# Mutating a minibinder against a Promicromonospora Mrr-like protein

The target is an Mrr-like domain-containing protein from Promicromonospora.

Target sequence: MTALEDLLDDYMFRSESDSDRDEKFEDLMKAFLRADEECTPAFDEVWSWDEWPAHQGAGDGIDLVARERDTGRLVAVRCRFHDPGAPLSGEELASFLAASGKAPFSARIVMATTDSWDKELEESTRESEIPVERIGLSTMLHSTVDWTRLVPQPAAAG

Starting binder sequence: SRPPFSPALAEHMLKMIREVSSLRFFERGLEILGELIDEYIDEVSPELIRQSIELVREKREVWKGNPGAVRSLDAHERRFREALRR

Structure prediction before any mutation:
């Protein structure tokens, strides 16, 4: 069992709600994007939606915004804690794809704990002008990041 | 000192264990649930423990063709029944 698998088990079983679990996963993905130099461009900033200085309104399915170090281009990110045995559906991502498929974003990333997309999602993203990249479970498992160092330590561990 | 017992965490944990699609995650969830119950035995409701037993018995039928799985689930049921008697 890898460190990542242990973390995902804890998020699955030791969270108080779906919201709590999803928030922990989003925080881990934020740390991953800051640390990874293999699966993604190097980013000089990764914000949650509410941290992003240019944010307006609700994010409508955009969880994170990342800025590429070398180009300054903005990347919209969706984080889905998902059953690894099931595909992501087009319905689940519809708001994200609508919100992220326009300026100011030049690229999009869907990060999820499943490697599978349903046919509708495959078709809706295949010819998009703003590309959609996938980071699924197998990509994260093969990463060389030290997952144990990416988890923030609680300030008041009891 | 340990964190205080969270009924919301316990309820969500049981929900997730019921919903997982694989034996690996089911067994892992039961292990974590058993640890929670043992750690907070004075605070967990007997109804949560009874629901845990019922879930193990229900899912035992799903994996009855795997003798290792059956032994593991039977061990978890015994752990929960012992906790209920405390």
């Amino acid at each position: 069992m890898t460190a990542l698998e242990d973390l995902l088990d804890d998020y699955m079983f030791r969270s108080e709600s779906d919201s709590d679990r999803d928030e922990k996963f989003e925080d881990l993905m934020k740390a991953f994007l800051r640390a990874d130099e293999e699966c993604t461009p190097a980013f000089d900033e990764v914000w949650s939606w509410d941290e992003w200085p240019a944010h307006q309104g609700a994010g409508d399915g955009i969880d994170l915004v990342a800025r590429e170090r070398d180009t300054g281009r903005l990347v919209a990110v969706r984080c889905r804690f998902h059953d690894p045995g099931a595909p992501l559906s087009g319905e689940e991502l519809a708001s994200f794809l609508a919100a992220s498929g326009k300026a100011p974003f030049s690229a999009r990333i869907v990060m999820a704990t499943t490697d599978s997309w349903d046919k509708e999602l495959e078709e809706s993203t295949r010819e998009s002008e703003i590309p959609v990249e996938r980071i699924g479970l197998s990509t994260m498992l093969h990463s060389t990041v030290d997952w144990t160092r990416l988890v923030p330590q609680p300030a008041a561990a009891g | 000192s340990r964190p205080p017992f969270s009924p919301a965490l316990a309820e969500h944990m049981l929900k997730m264990i019921r919903e997982v699609s694989s034996l690996r995650f089911f067994e892992r969830g039961l292990e974590i649930l058993g640890e929670l119950i043992d750690e907070y035995i004075d605070e967990v409701s007997p109804e949560l423990i009874r629901q845990s037993i019922e879930l193990v018995r229900e899912k035992r039928e799903v994996w009855k063709g795997n003798p290792g799985a059956v032994r593991s689930l039977d061990a978890h049921e015994r752990r929960f029944r012992e906790a209920l008697r405390r």

Every structure and every effect on binding described here is a computed prediction, not a measurement.

## 1. R2->Q and E35->Y

The first mutant combines R2->Q and E35->Y. In the starting design, our initial reference, binder R2 lies in a loop with no steady target contact, while E35 in helix 2 forms a salt bridge with target R14.

The pair is computed to be strongly unfavorable and is dropped. The binder can no longer be placed reliably on the target. Losing the charge pair with target R14 is a plausible cause, but the two mutations cannot be judged separately.

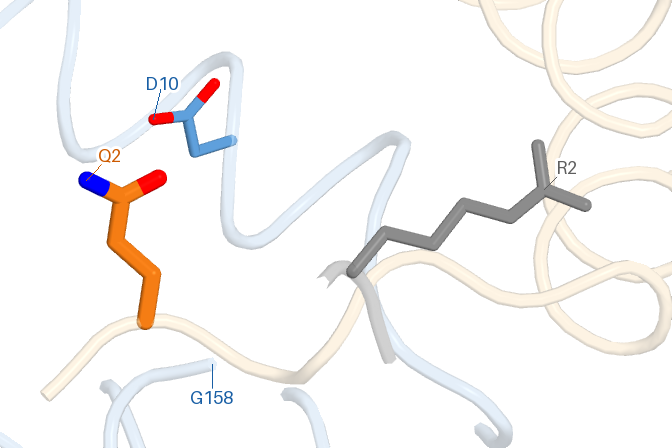
R2->Q laid onto the reference pose near target D10 and G158, with the old side chain in gray, the new one in orange and target residues in blue. Throughout, dashed lines are the polar contacts of just the one model drawn; a bond that most other predictions lack is treated as absent in the text.

## 2. R2->L

R2->L puts a hydrophobic side chain in place of the same loop arginine, which has no regular partner on the target.

This mutation is computed to be unfavorable, so R2 stays. The leucine does rest against target R14, but an added contact need not improve a design. The contacts do not explain the decline.

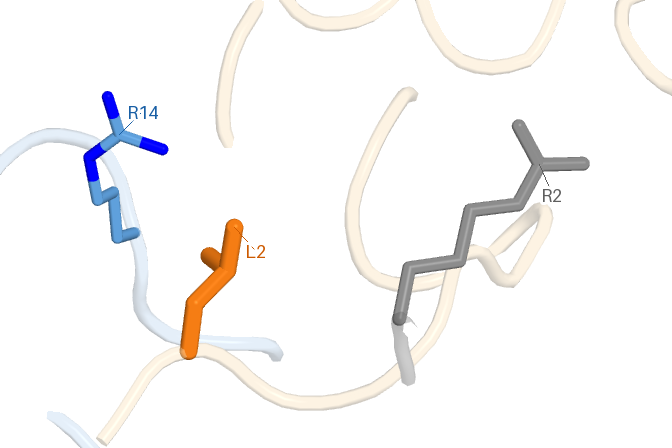
R2->L beside target R14, with the old binder laid onto the new pose.

## 3. R2->M and L9->Y

Here R2->M in the loop accompanies L9->Y in helix 1. Binder R2 has no lasting contact, whereas L9 lies against target R14 and E16.

Together they are computed to be highly unfavorable, and neither is kept. M2 touches target R14, Y9 hydrogen-bonds to the backbone of target F13, and the binder shifts. Its S22 reaches target D83 and P84, but its S6 and H12 lose their hydrogen bonds to target E16 and S15, respectively. The bulkier tyrosine may force this poor trade, although the methionine could contribute.

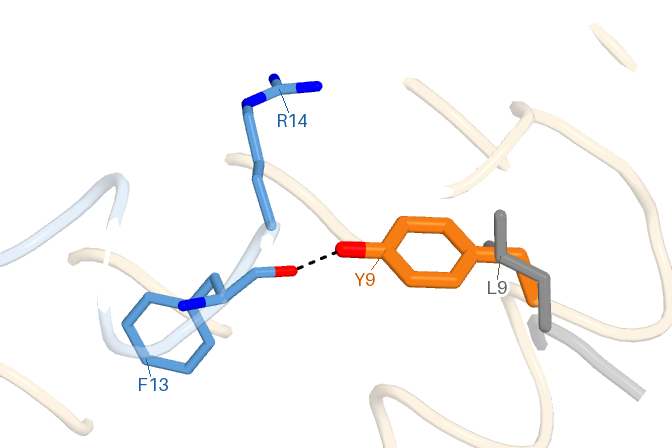
L9->Y near target F13 and R14, with the old binder laid onto the new pose.

## 4. H12->L

H12->L changes a helix 1 histidine that lies along target E16 and S17. It hydrogen-bonds to the backbone of target S15 and D18, and to the D18 side chain.

The swap is computed to be very unfavorable, leaving the reference as it is. No dependable binding arrangement emerges. A leucine side chain cannot form hydrogen bonds, so it probably leaves this polar target loop without an anchor.

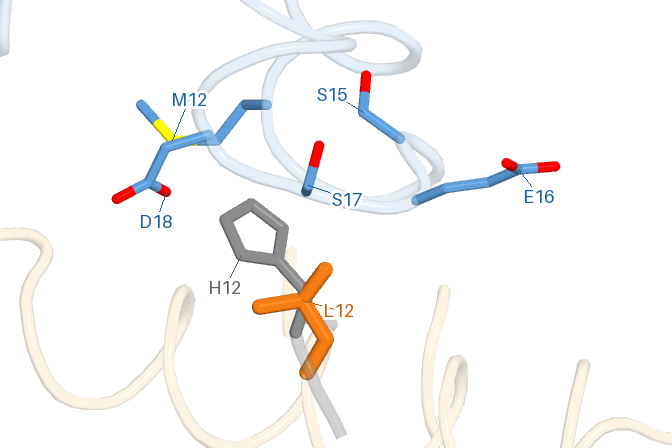
H12->L with target M12, S15, E16, S17 and D18.

## 5. R28->K

In helix 2, binder R28 leans on target D9 and forms a salt bridge with it. R28->K keeps the positive charge on a smaller end group.

The mutant is computed to be favorable and becomes the reference. K28 lacks the salt bridge, but it packs against both D9 and F13 of the target. The slimmer lysine may settle more easily beside the phenylalanine ring while still complementing an acidic surface.

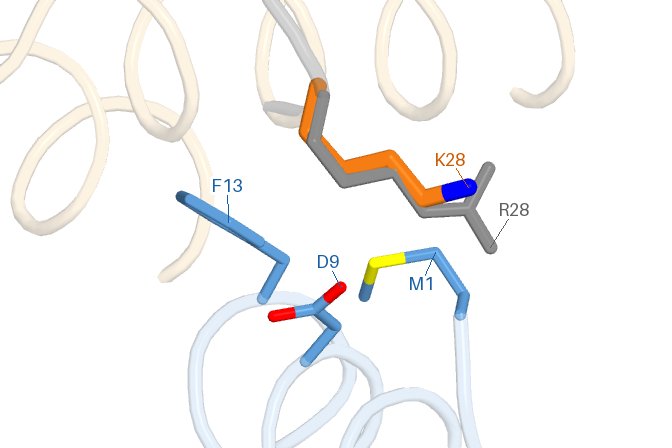
R28->K with target M1, D9 and F13.

## 6. F25->D

F25->D replaces an aromatic ring in helix 2 with a short acidic side chain. The ring sits against target M12 and P84.

Aspartate is computed to be strongly unfavorable here and is discarded. The binder's position becomes uncertain. Lost nonpolar packing is a likely reason, and a negative charge near target D9 could add repulsion.

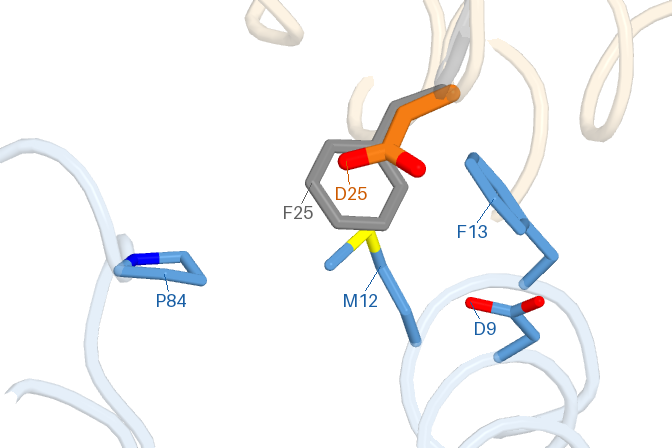
F25->D laid onto the reference pose, with target D9, M12, F13 and P84.

## 7. M13->V and I17->M

M13->V and I17->M alter neighboring turns of binder helix 1, where both original residues press against target F13.

The combination is computed to be highly unfavorable, and the reference stands. V13 still meets target F13, but M17 only grazes it. Binder H12 gains contacts with target M12 and F13 while losing those with E16 and the D18 backbone, and binder S6 also releases E16. Reshaping the hydrophobic surface seems to disturb the polar contacts next door, though either mutation could be responsible.

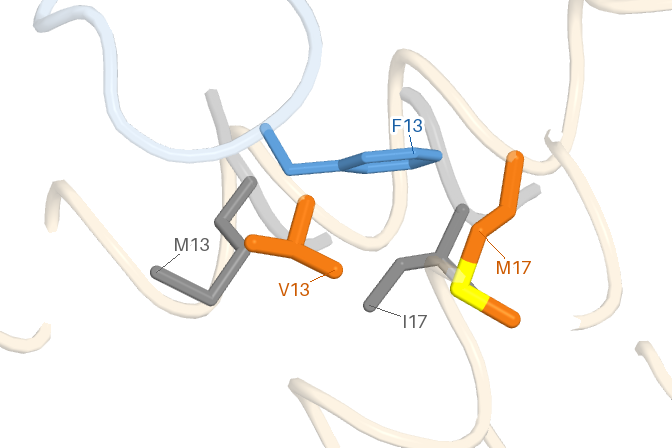
M13->V and I17->M around target F13.

## 8. I32->F

Binder I32, in helix 2, contacts target F13 and R14. I32->F makes this hydrophobic side chain larger and aromatic.

The change is computed to be favorable, and F32 joins K28 in the reference. Phenylalanine keeps the earlier contacts and extends to target D9. Its broad ring probably covers a stretch of the target helix that isoleucine cannot reach.

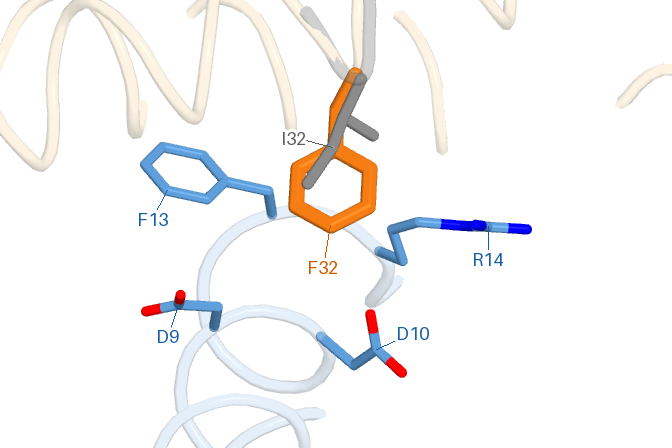
I32->F with target D9, D10, F13 and R14.

## 9. M13->L

M13->L exchanges the helix 1 methionine that touches target F13 for a hydrophobic residue of similar size.

Conservative as it looks, the mutation is computed to be very unfavorable and is not adopted. The prediction finds no convincing placement for the binder. Leucine, like the valine tried earlier, is branched, so the fit against target F13 may depend on methionine's flexible, unbranched chain.

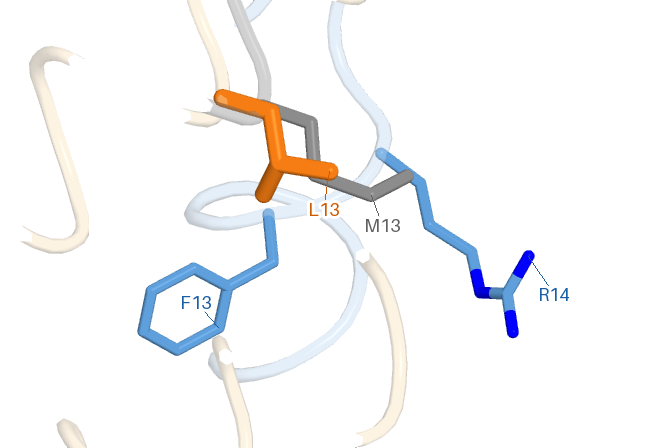
M13->L beside target F13 and R14.

## 10. K28->Y

K28->Y puts an uncharged aromatic residue in helix 2, where the lysine lies against target D9 and F13.

This mutant is computed to be strongly unfavorable, so the reference keeps its lysine. Y28 touches target D9 but not F13. Binder R24 loses a salt bridge with target D9, and binder F25 parts from target M12. Gains elsewhere, including a hydrogen bond from binder S21 to target D83, evidently do not compensate. The rigid ring may crowd its neighbors while removing a useful positive charge.

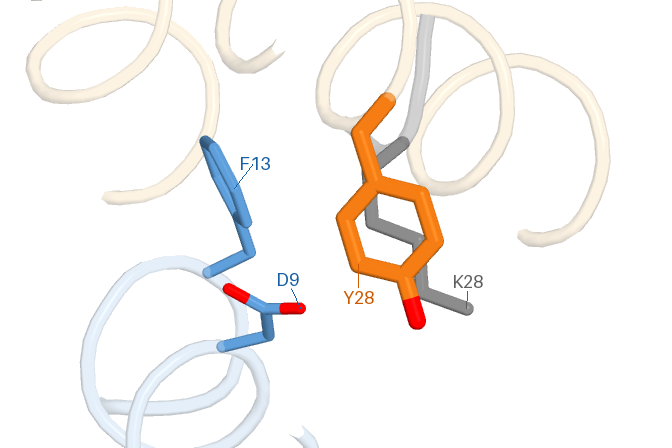
K28->Y with target D9 and F13.

## 11. V20->I and F25->M

This mutant pairs V20->I with F25->M. Binder V20, in the loop after helix 1, touches target F13, and F25 now contacts target M12, F13 and P84.

The result is computed to be highly unfavorable, and both mutations are set aside. Although both positions remain hydrophobic, the complex has no reliable geometry. Isoleucine may be too large, or methionine a poor substitute for a flat ring; this pair cannot tell us which.

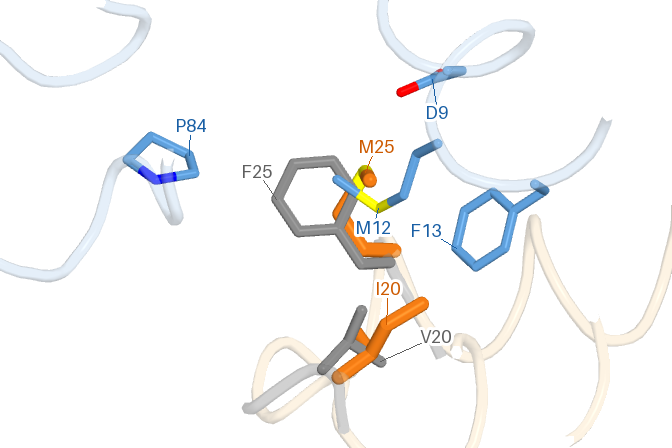
F25->M and V20->I laid onto the reference pose, with target D9, M12, F13 and P84.

## 12. F25->Q

F25->Q introduces a neutral, polar amide in place of the binder ring that meets target M12, F13 and P84.

Glutamine is computed to be very unfavorable, and the reference is unchanged. As with aspartate, the binder has no well-defined position. Negative charge therefore seems insufficient to explain the trouble at this site, and loss of the ring is the common thread.

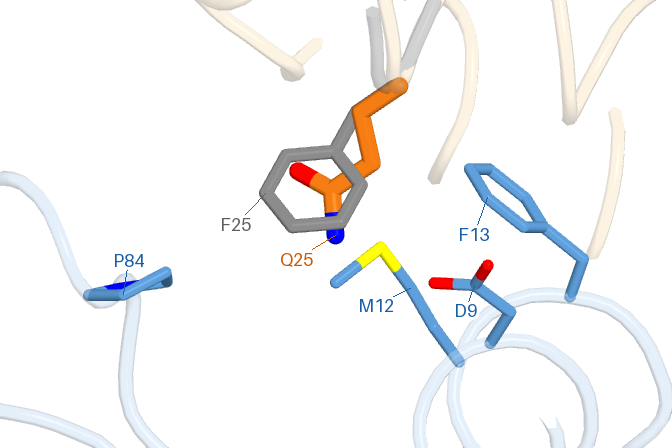
F25->Q laid onto the reference pose, with target D9, M12, F13 and P84.

## 13. F25->H and K28->R

F25->H and K28->R come together in helix 2. Binder F25 packs against target M12, F13 and P84, and K28 against target D9 and F13.

The pair is computed to be favorable, giving a new reference with H25, R28 and F32. H25 retains contact with target M12 and P84 and hydrogen-bonds to target D9. R28 touches target D9 and F13 and restores the D9 salt bridge. Elsewhere, binder S21 hydrogen-bonds to target D83, while binder K15 comes close to the similarly charged target R21.

Histidine plausibly preserves ring packing while offering the aspartate a polar partner. Neither mutation can take the credit alone, but the return of arginine suggests that the best choice at position 28 depends on its neighbors.

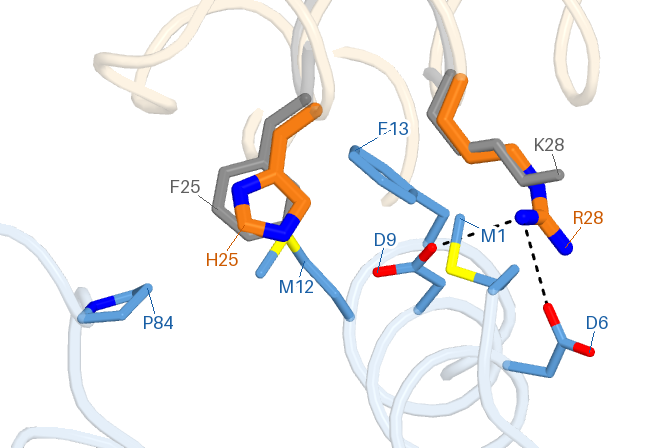
F25->H and K28->R with target M1, D6, D9, M12, F13 and P84.

## 14. H25->Q

H25->Q replaces the binder histidine that hydrogen-bonds to target D9 and rests on target M12 and P84.

The mutation is computed to be strongly unfavorable, so H25 remains. No trustworthy complex is predicted. Glutamine can also donate hydrogen bonds, which suggests that polarity is not enough without a compact, flat ring.

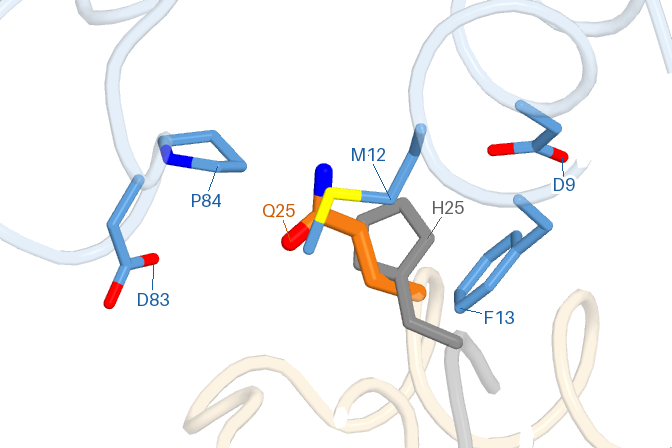
H25->Q with target D9, M12, F13, D83 and P84.

## 15. R2->E and R28->M

R2->E reverses the charge of a loop residue with no stable target contact. R28->M neutralizes the helix 2 residue that forms a salt bridge with target D9 and touches target F13.

These changes are computed to be highly unfavorable and are not carried forward. The binder's placement is again unresolved. Methionine cannot make the salt bridge, and both mutations make the binder more negative against an acidic site, so either or both may matter.

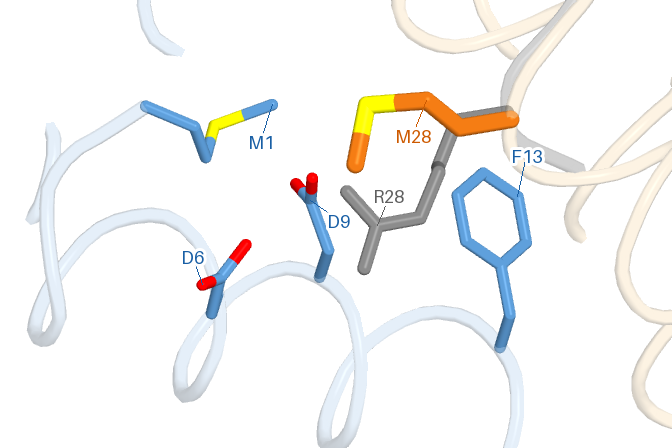
R28->M laid onto the reference pose, with target M1, D6, D9 and F13.

## 16. S72->E

S72->E adds a negative charge in binder helix 4, where the serine makes no consistent contact with the target.

The effect is computed to be roughly neutral, and the reference keeps S72. Glutamate finds no steady partner either, probably because this position lies away from the interface.

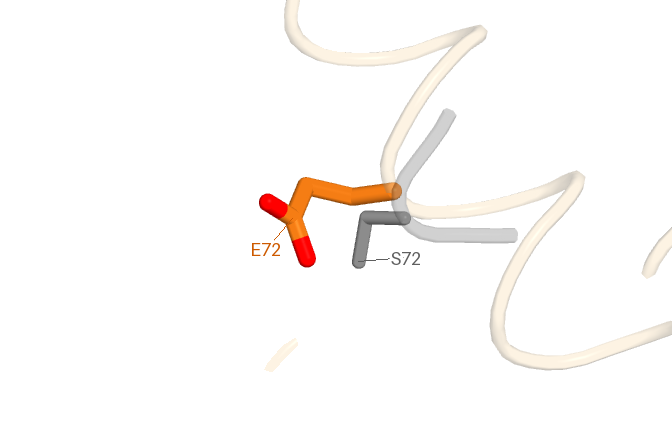
S72->E, with no target residue close enough to be drawn.

## 17. R24->D

Binder R24, in helix 2, touches target M1 and forms a salt bridge with target D9. R24->D shortens the side chain and reverses its charge.

The reversal is computed to be very unfavorable and is rejected. D24 has no lasting target contact. Binder R28 picks up target M1, but both it and binder V20 lose target F13. Replacing attraction to target D9 with repulsion likely loosens the adjacent packing too.

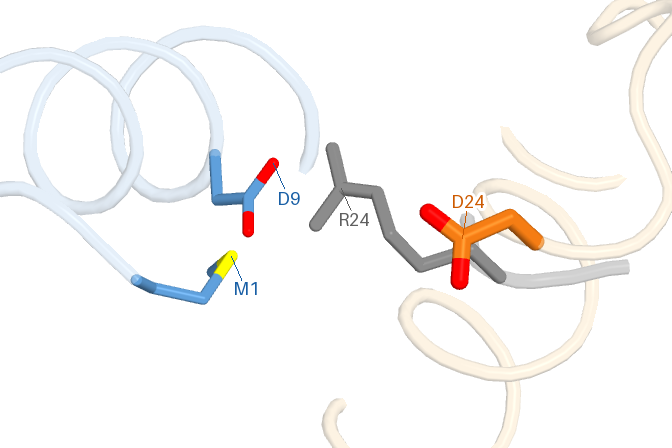
R24->D with target M1 and D9.

## 18. P3->Q and M13->W

P3->Q changes a loop proline that has no regular target contact, and M13->W enlarges the helix 1 residue lying against target F13.

The mutant is computed to be strongly unfavorable, and the reference holds. The binder cannot be positioned with any certainty. Tryptophan is probably too bulky for a site where valine and leucine mutants also fare poorly, although an effect of losing the proline cannot be excluded.

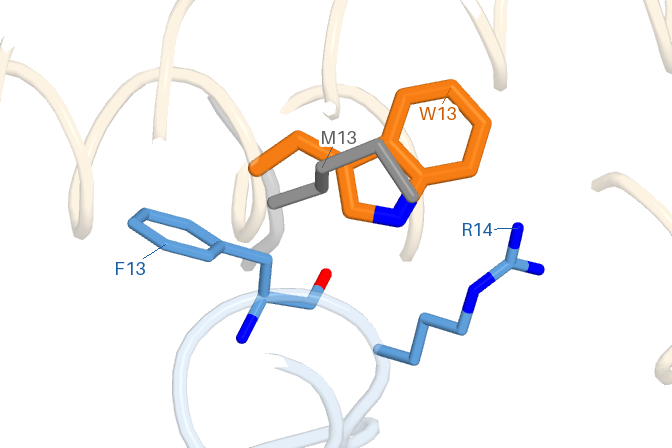
M13->W beside target F13 and R14.

## What this target wants from a binder

The best design is mutant 13, which is computed to be far more favorable than the start. It carries F25->H and I32->F, with position 28 back at its original arginine.

Final binder sequence: SRPPFSPALAEHMLKMIREVSSLRHFERGLEFLGELIDEYIDEVSPELIRQSIELVREKREVWKGNPGAVRSLDAHERRFREALRR

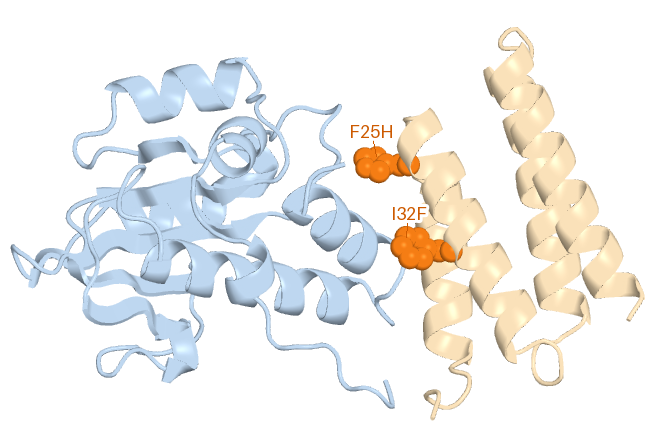
The final complex, with the target in pale blue, the binder in pale orange and the side chains changed by F25->H and I32->F as orange spheres.

The predictions favor a closely fitted hydrophobic surface around target F13, built from binder M13, M16, I17, V20 and F32. Methionine is preferred at position 13, while position 32 benefits from an aromatic ring that spans target D9, F13 and R14.

Around target D9, they favor positive charge and hydrogen bonding: arginine at binder position 24, and arginine or lysine at 28, apparently depending on the neighbors. Position 25 seems to need a ring against target M12 and P84, and histidine alongside R28 is the best combination tried.

Along the target's S15 to D18 stretch, they favor keeping binder H12 and its hydrogen bonds. Binder L9 packs against target R14 nearby, and binder S6, K15 and S21 make polar contacts with target E16, D18 and D83, respectively, though none of these is mutated on its own.

The predictions argue against acidic residues at binder positions 24 and 25, ringless side chains at 25, tyrosine at 28, leucine at 12, and branched or very bulky replacements at 13. They also give little reward for a new contact that comes at the expense of established ones.